A protein surface that mixes carboxylates with hydrocarbon poses a chemical problem: a binder must cover the nonpolar groups without stripping water from charges it cannot pair. The site considered here, on an HTH tetR-type domain-containing protein from Actinomycetota, was such a surface, formed by helices and a short loop. The binder was a nanobody (VHH). All structures and binding outcomes below came from computation, and none was measured.

Target sequence: MYVRTKPSPSGGGGSPSPRRSTQAERRARTRNALLESAARGLSRYGYSNLVLEQVAREAGYTRGALYHQFKDKQELALAALQWVLDTWEQEVGRQVEQESDPVAALLTLARAHTVFCRRDIARVAMALRLEFSGQDHPIAHEVEKGYQALTDTCAGFVEAGREAGSIPDGPAARDVALAYVGAVEGTSIALAGHVAQDAALVAAAAAGALGLDPCVTHPSHAAAPKETHS

Starting nanobody: EVQLVESGGGVVQPGGSLRLSCAASGFTVNDSGMSWVRQAPGKGPEWVSWIMRGSDSTFYADSVKGRFTISRDNSKNTLYLQMNSLRPEDTALYYCATDFRIFGGFRSSSQGTLVTVSS

Residues were numbered sequentially along each chain, not by an antibody scheme. Each step was made on the best design so far, called the working design.

## Step 1: G54N, D56N and G105E

Against the target, the G54N, D56N and G105E variant was predicted to perform better than the start, and it became the working design. Binder position 54 only grazed target S100 before and after, while positions 56 and 105 held no lasting contact. Elsewhere, binder R101 gained a salt bridge with target E89. Replacing two glycines may have steadied the binding loops, but this step could not assign credit to any one mutation.

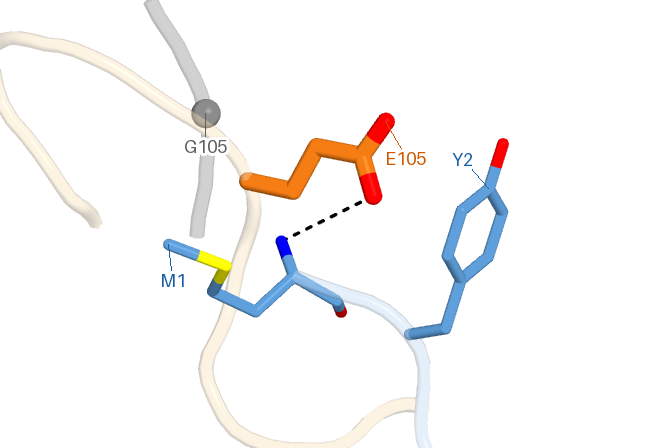
G105E is shown with target M1 and Y2, with the old side chain in gray, the new one in orange and target residues in blue. In every panel, a dashed line is a polar contact in that particular model; only those that persist from model to model count as bonds in the text.

## Step 2: S55L

Taken alone, S55L was predicted to bind far less tightly than the working design and was dropped. Binder S55 had rested against target S100 and hydrogen-bonded to its backbone. The variant could not be placed reliably on the target. Leucine is bulkier and has no hydroxyl, so it probably suited this polar loop poorly.

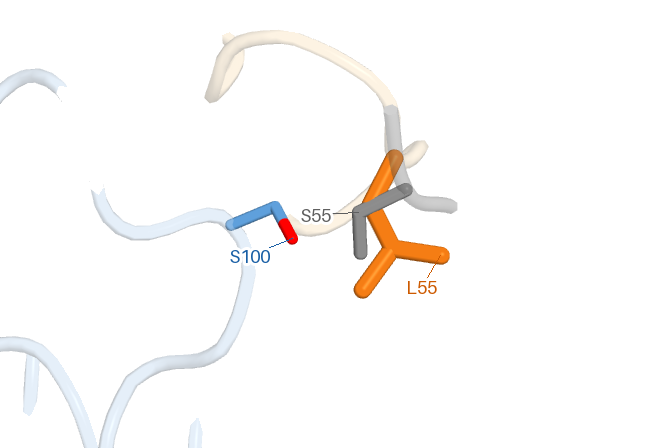
S55L is shown with target S100.

## Step 3: F103Y

Benchmarked against the working design, F103Y ranked higher for predicted binding and was carried forward. Binder F103 had lain against target L85, W88, G146 and A149, with a backbone hydrogen bond to E89. Tyrosine kept all but the A149 contact, reached target Y2 and hydrogen-bonded to the backbone of G146. Binder F59 also gained contact with target F157 and A160. The likely lesson was that a hydroxyl can add a polar anchor while preserving a ring's packing.

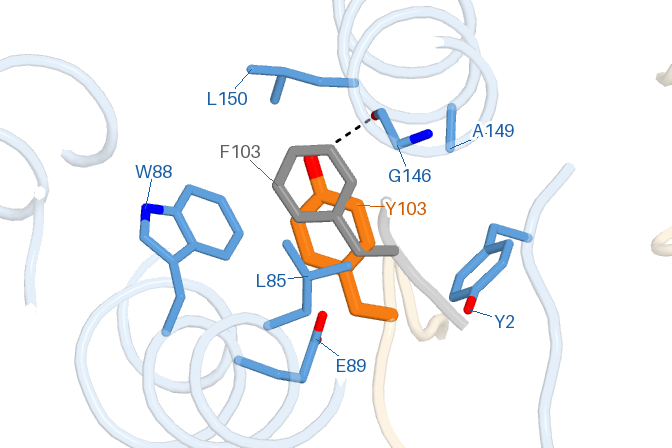
F103Y is shown with target residues including L85, W88, E89 and G146.

## Step 4: S55V, S57G and R107K

The S55V, S57G and R107K variant performed far worse in prediction than the working design and was set aside. Valine still touched target S100 but lost serine's hydrogen bond. Glycine gave up the packing against target P102, and lysine lost arginine's salt bridge to target E97, though it also escaped the like charge of target R94. With several interactions removed together, no single loss could be blamed.

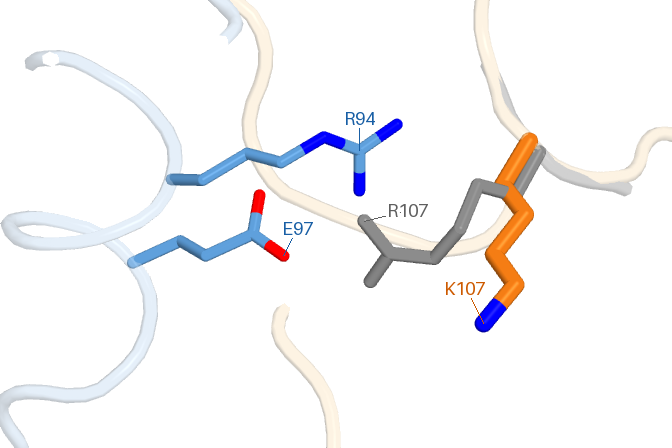
R107K is shown with target R94 and E97.

## Step 5: F59T

On its own, F59T was expected to bind far less tightly than the working design. Binder F59 had covered target G156, F157 and A160, and the variant yielded no dependable complex. Glycine and alanine leave a shallow patch on a helix that a flat ring can cover, whereas threonine was probably too small and polar. F59 stayed.

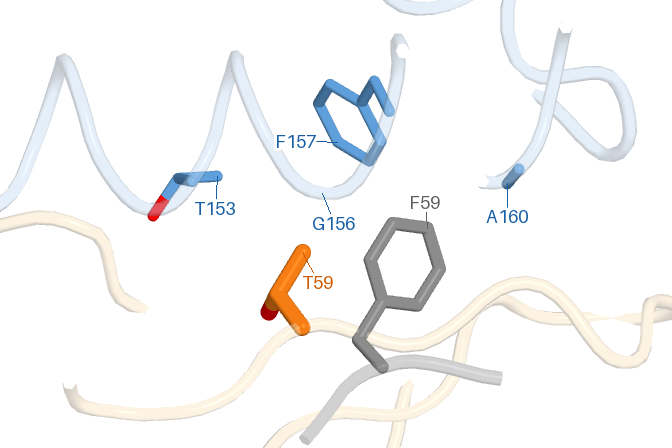
F59T is shown with target T153, G156, F157 and A160.

## Step 6: R53I

Compared with the working design, R53I ranked about equally for computed binding and was not adopted. Binder R53 had packed against target Q98 and hydrogen-bonded to its backbone. Isoleucine lost that bond but touched both Q98 and S100, suggesting that the charge and side-chain hydrogen bond were dispensable when packing remained.

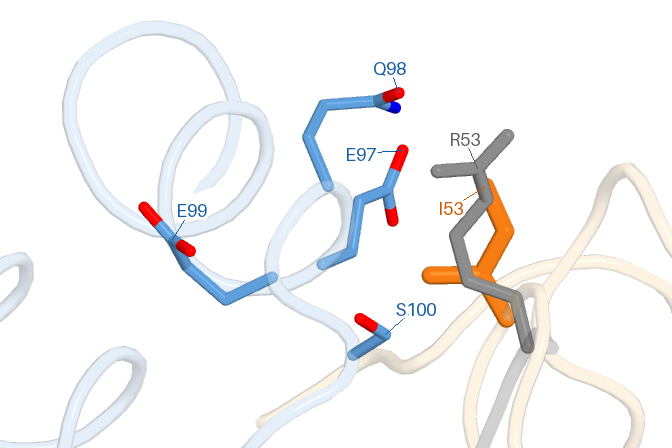
R53I is shown with target E97, Q98, E99 and S100.

## Step 7: E105G

Against the target, E105G was modelled as performing worse than the working design, so glutamate stayed. Binder E105 had by now settled against target T5 and K6, and glycine made no stable contact. Among other shifts, binder F59 lost target F157 and A160, and binder R101 exchanged a salt bridge with target E97 for one with D86. This reversal suggested that G105E had contributed in step 1, perhaps through contact or by restraining the loop.

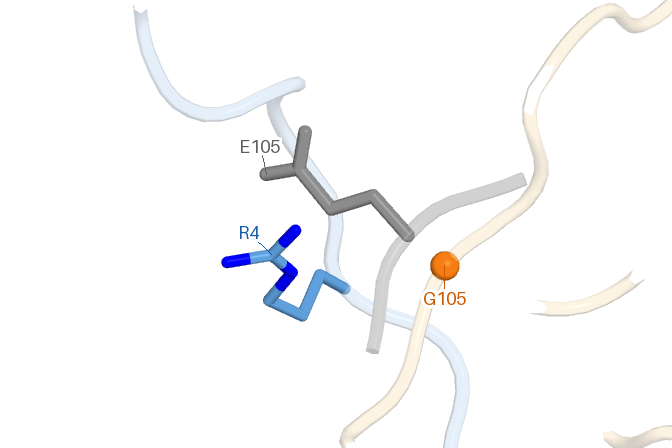
E105G is shown with target R4, with the old binder laid onto the new pose.

## Step 8: M52H, F59Q and I102N

Taken together, M52H, F59Q and I102N were predicted to bind far less tightly than the working design and were discarded. Binder M52 had spanned target residues E99 to P102 and F157, while binder F59 had covered the patch around target G156. Binder I102 had nestled against target W88, A149, L150 and T153. No trustworthy pose emerged. Making three hydrophobic side chains polar plausibly raised the cost of burying them, although their separate shares were unresolved.

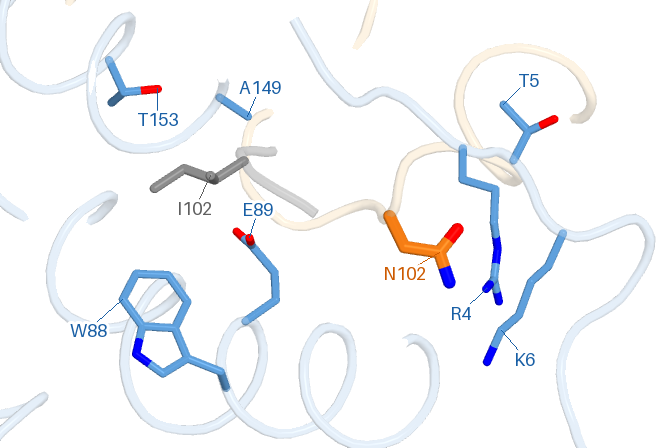
I102N is shown laid onto the earlier design's pose, with target residues including W88, E89, A149 and T153.

## Step 9: R53Q, N54S and Y103K

Benchmarked against the working design, the R53Q, N54S and Y103K variant ranked far lower for predicted binding and was not kept. Its placement was too uncertain for new contacts to be read. Binder position 53 had tolerated isoleucine, and N54 only brushed the target. Suspicion therefore fell on Y103K, which replaced the ring beside target L85 and W88 with a flexible, charged chain, but that mutation was not tested alone.

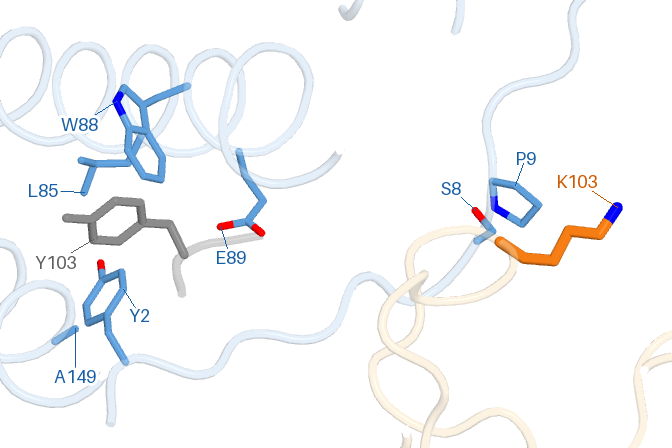
Y103K is shown laid onto the earlier design's pose, with target residues including L85, W88, E89 and A149.

## Step 10: R53Y, N56L and R101G

The R53Y, N56L and R101G variant fared far worse in the calculations than the working design and was dropped. No reliable binding arrangement was found. Binder R53 had bonded to target Q98, binder N56 had lacked a steady partner, and binder R101 had touched target E89 and paired with E97. Losing two arginines beside an acidic surface may have hurt, as may the flexibility of the new glycine.

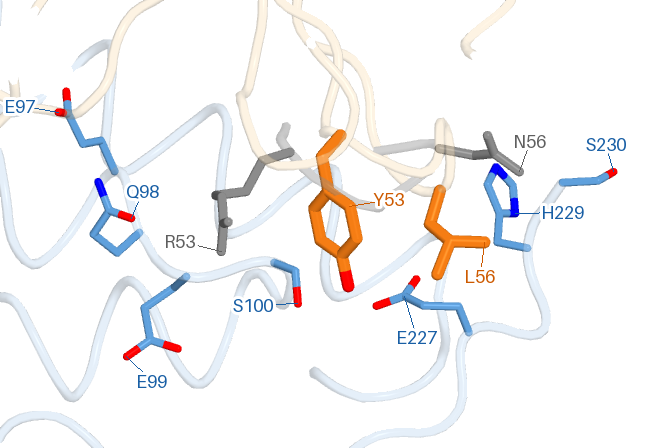
R53Y and N56L are shown laid onto the earlier design's pose, with target residues including E97, Q98, E99 and S100.

## Step 11: E105A

Taken alone, E105A was expected to bind about as tightly as the working design, which kept E105. Alanine lost the contacts with target T5 and K6, just as glycine had, yet carried no evident penalty. Those contacts and the negative charge therefore seemed unnecessary. An explanation that fitted all three residues was that glycine left the binder loop too flexible.

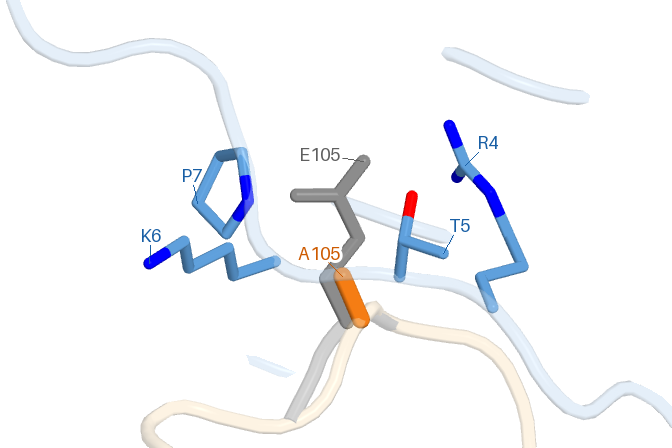
E105A is shown with target R4, T5, K6 and P7.

## Step 12: G33F

Set beside the working design, G33F ranked higher for modelled binding and was carried forward. Binder G33 had made no lasting contact, whereas phenylalanine packed against target F157. Binder W50 gained contact with target G156, binder F100 with target G93, and the backbone of binder R53 bonded to target S100. Although binder F59 lost target F157 and A160, the new ring-to-ring packing and surrounding adjustments apparently more than compensated.

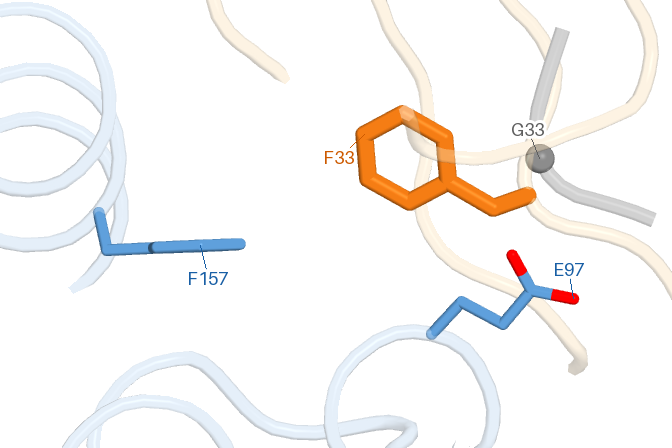
G33F is shown with target E97 and F157.

## Step 13: M52N

Against the target, M52N was predicted to perform far worse than the working design, and methionine stayed. Binder M52 had bridged the target's E99 to P102 stretch and F157, and the variant had no credible pose. Asparagine was probably too short and polar to replace a pliable hydrophobic chain there.

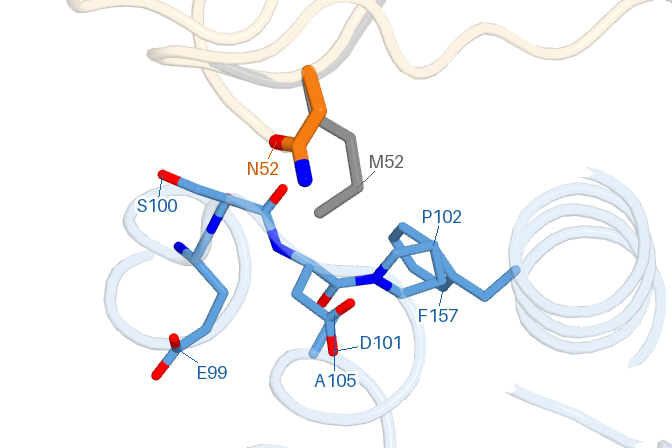
M52N is shown laid onto the earlier design's pose, with target E99 to P102, A105 and F157.

## Step 14: I102Q

By itself, I102Q was computed to bind far less tightly than the working design and was rejected. Binder I102 had fitted against target W88, A149, L150 and T153 while its backbone bonded to E89. The variant could not be positioned with confidence. An amide in this largely nonpolar pocket would likely shed water without finding enough replacement hydrogen bonds.

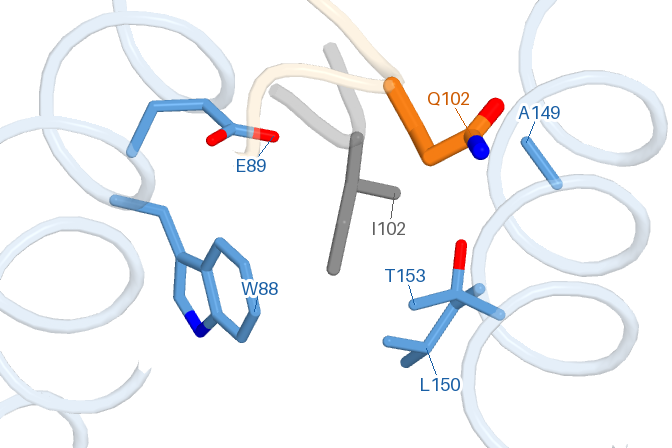
I102Q is shown with target W88, E89, A149, L150 and T153.

## Step 15: I102L

Benchmarked against the working design, I102L ranked far lower for predicted binding, so isoleucine stayed. Leucine kept the backbone hydrogen bond and the contacts with target W88, L150 and T153, but traded A149 for E89. Binder Y103 meanwhile stopped packing against target E89. These modest changes did not explain so large a drop, though isoleucine's branching near the backbone may have fitted the pocket better.

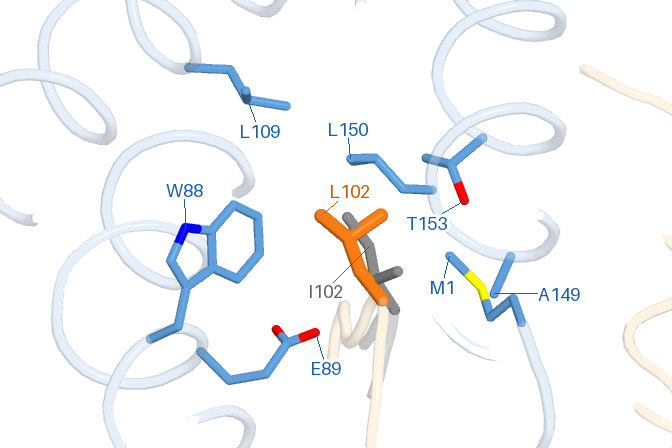
I102L is shown with target residues including W88, E89, A149, L150 and T153.

## The overall best and the target's preferences

The best design was that of step 12. It carried G33F, G54N, D56N, F103Y and G105E, and it ranked far above the start for predicted binding, with a confidently modelled interface.

Final nanobody: EVQLVESGGGVVQPGGSLRLSCAASGFTVNDSFMSWVRQAPGKGPEWVSWIMRNSNSTFYADSVKGRFTISRDNSKNTLYLQMNSLRPEDTALYYCATDFRIYGEFRSSSQGTLVTVSS

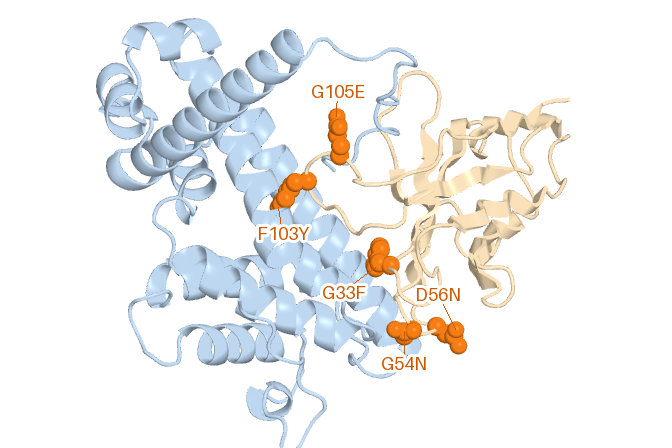
The final complex is shown with the target in pale blue, the binder in pale orange and side chains that differ from the start as orange spheres.

The predictions favored hydrophobic cover over two patches. Around target W88, they preferred isoleucine at binder position 102 and tyrosine at 103, both with backbone hydrogen bonds to target E89. Around target G156 and F157, they preferred methionine at binder position 52 and phenylalanine at 33 and 59, alongside W50, which was never varied.

Polar contacts completed the modelled interface. A small hydroxyl side chain at binder position 55 suited the backbone of target S100. Binder K65, R101 and R107 paired with target E159, E89 and E97 respectively, although none was tested alone. Binder position 53 tolerated isoleucine, and 105 tolerated alanine. The predictions argued against glycine at binder position 105, a larger nonpolar side chain at 55, polar replacements at 52, 59 or 102, and even the conservative exchange of isoleucine for leucine at 102.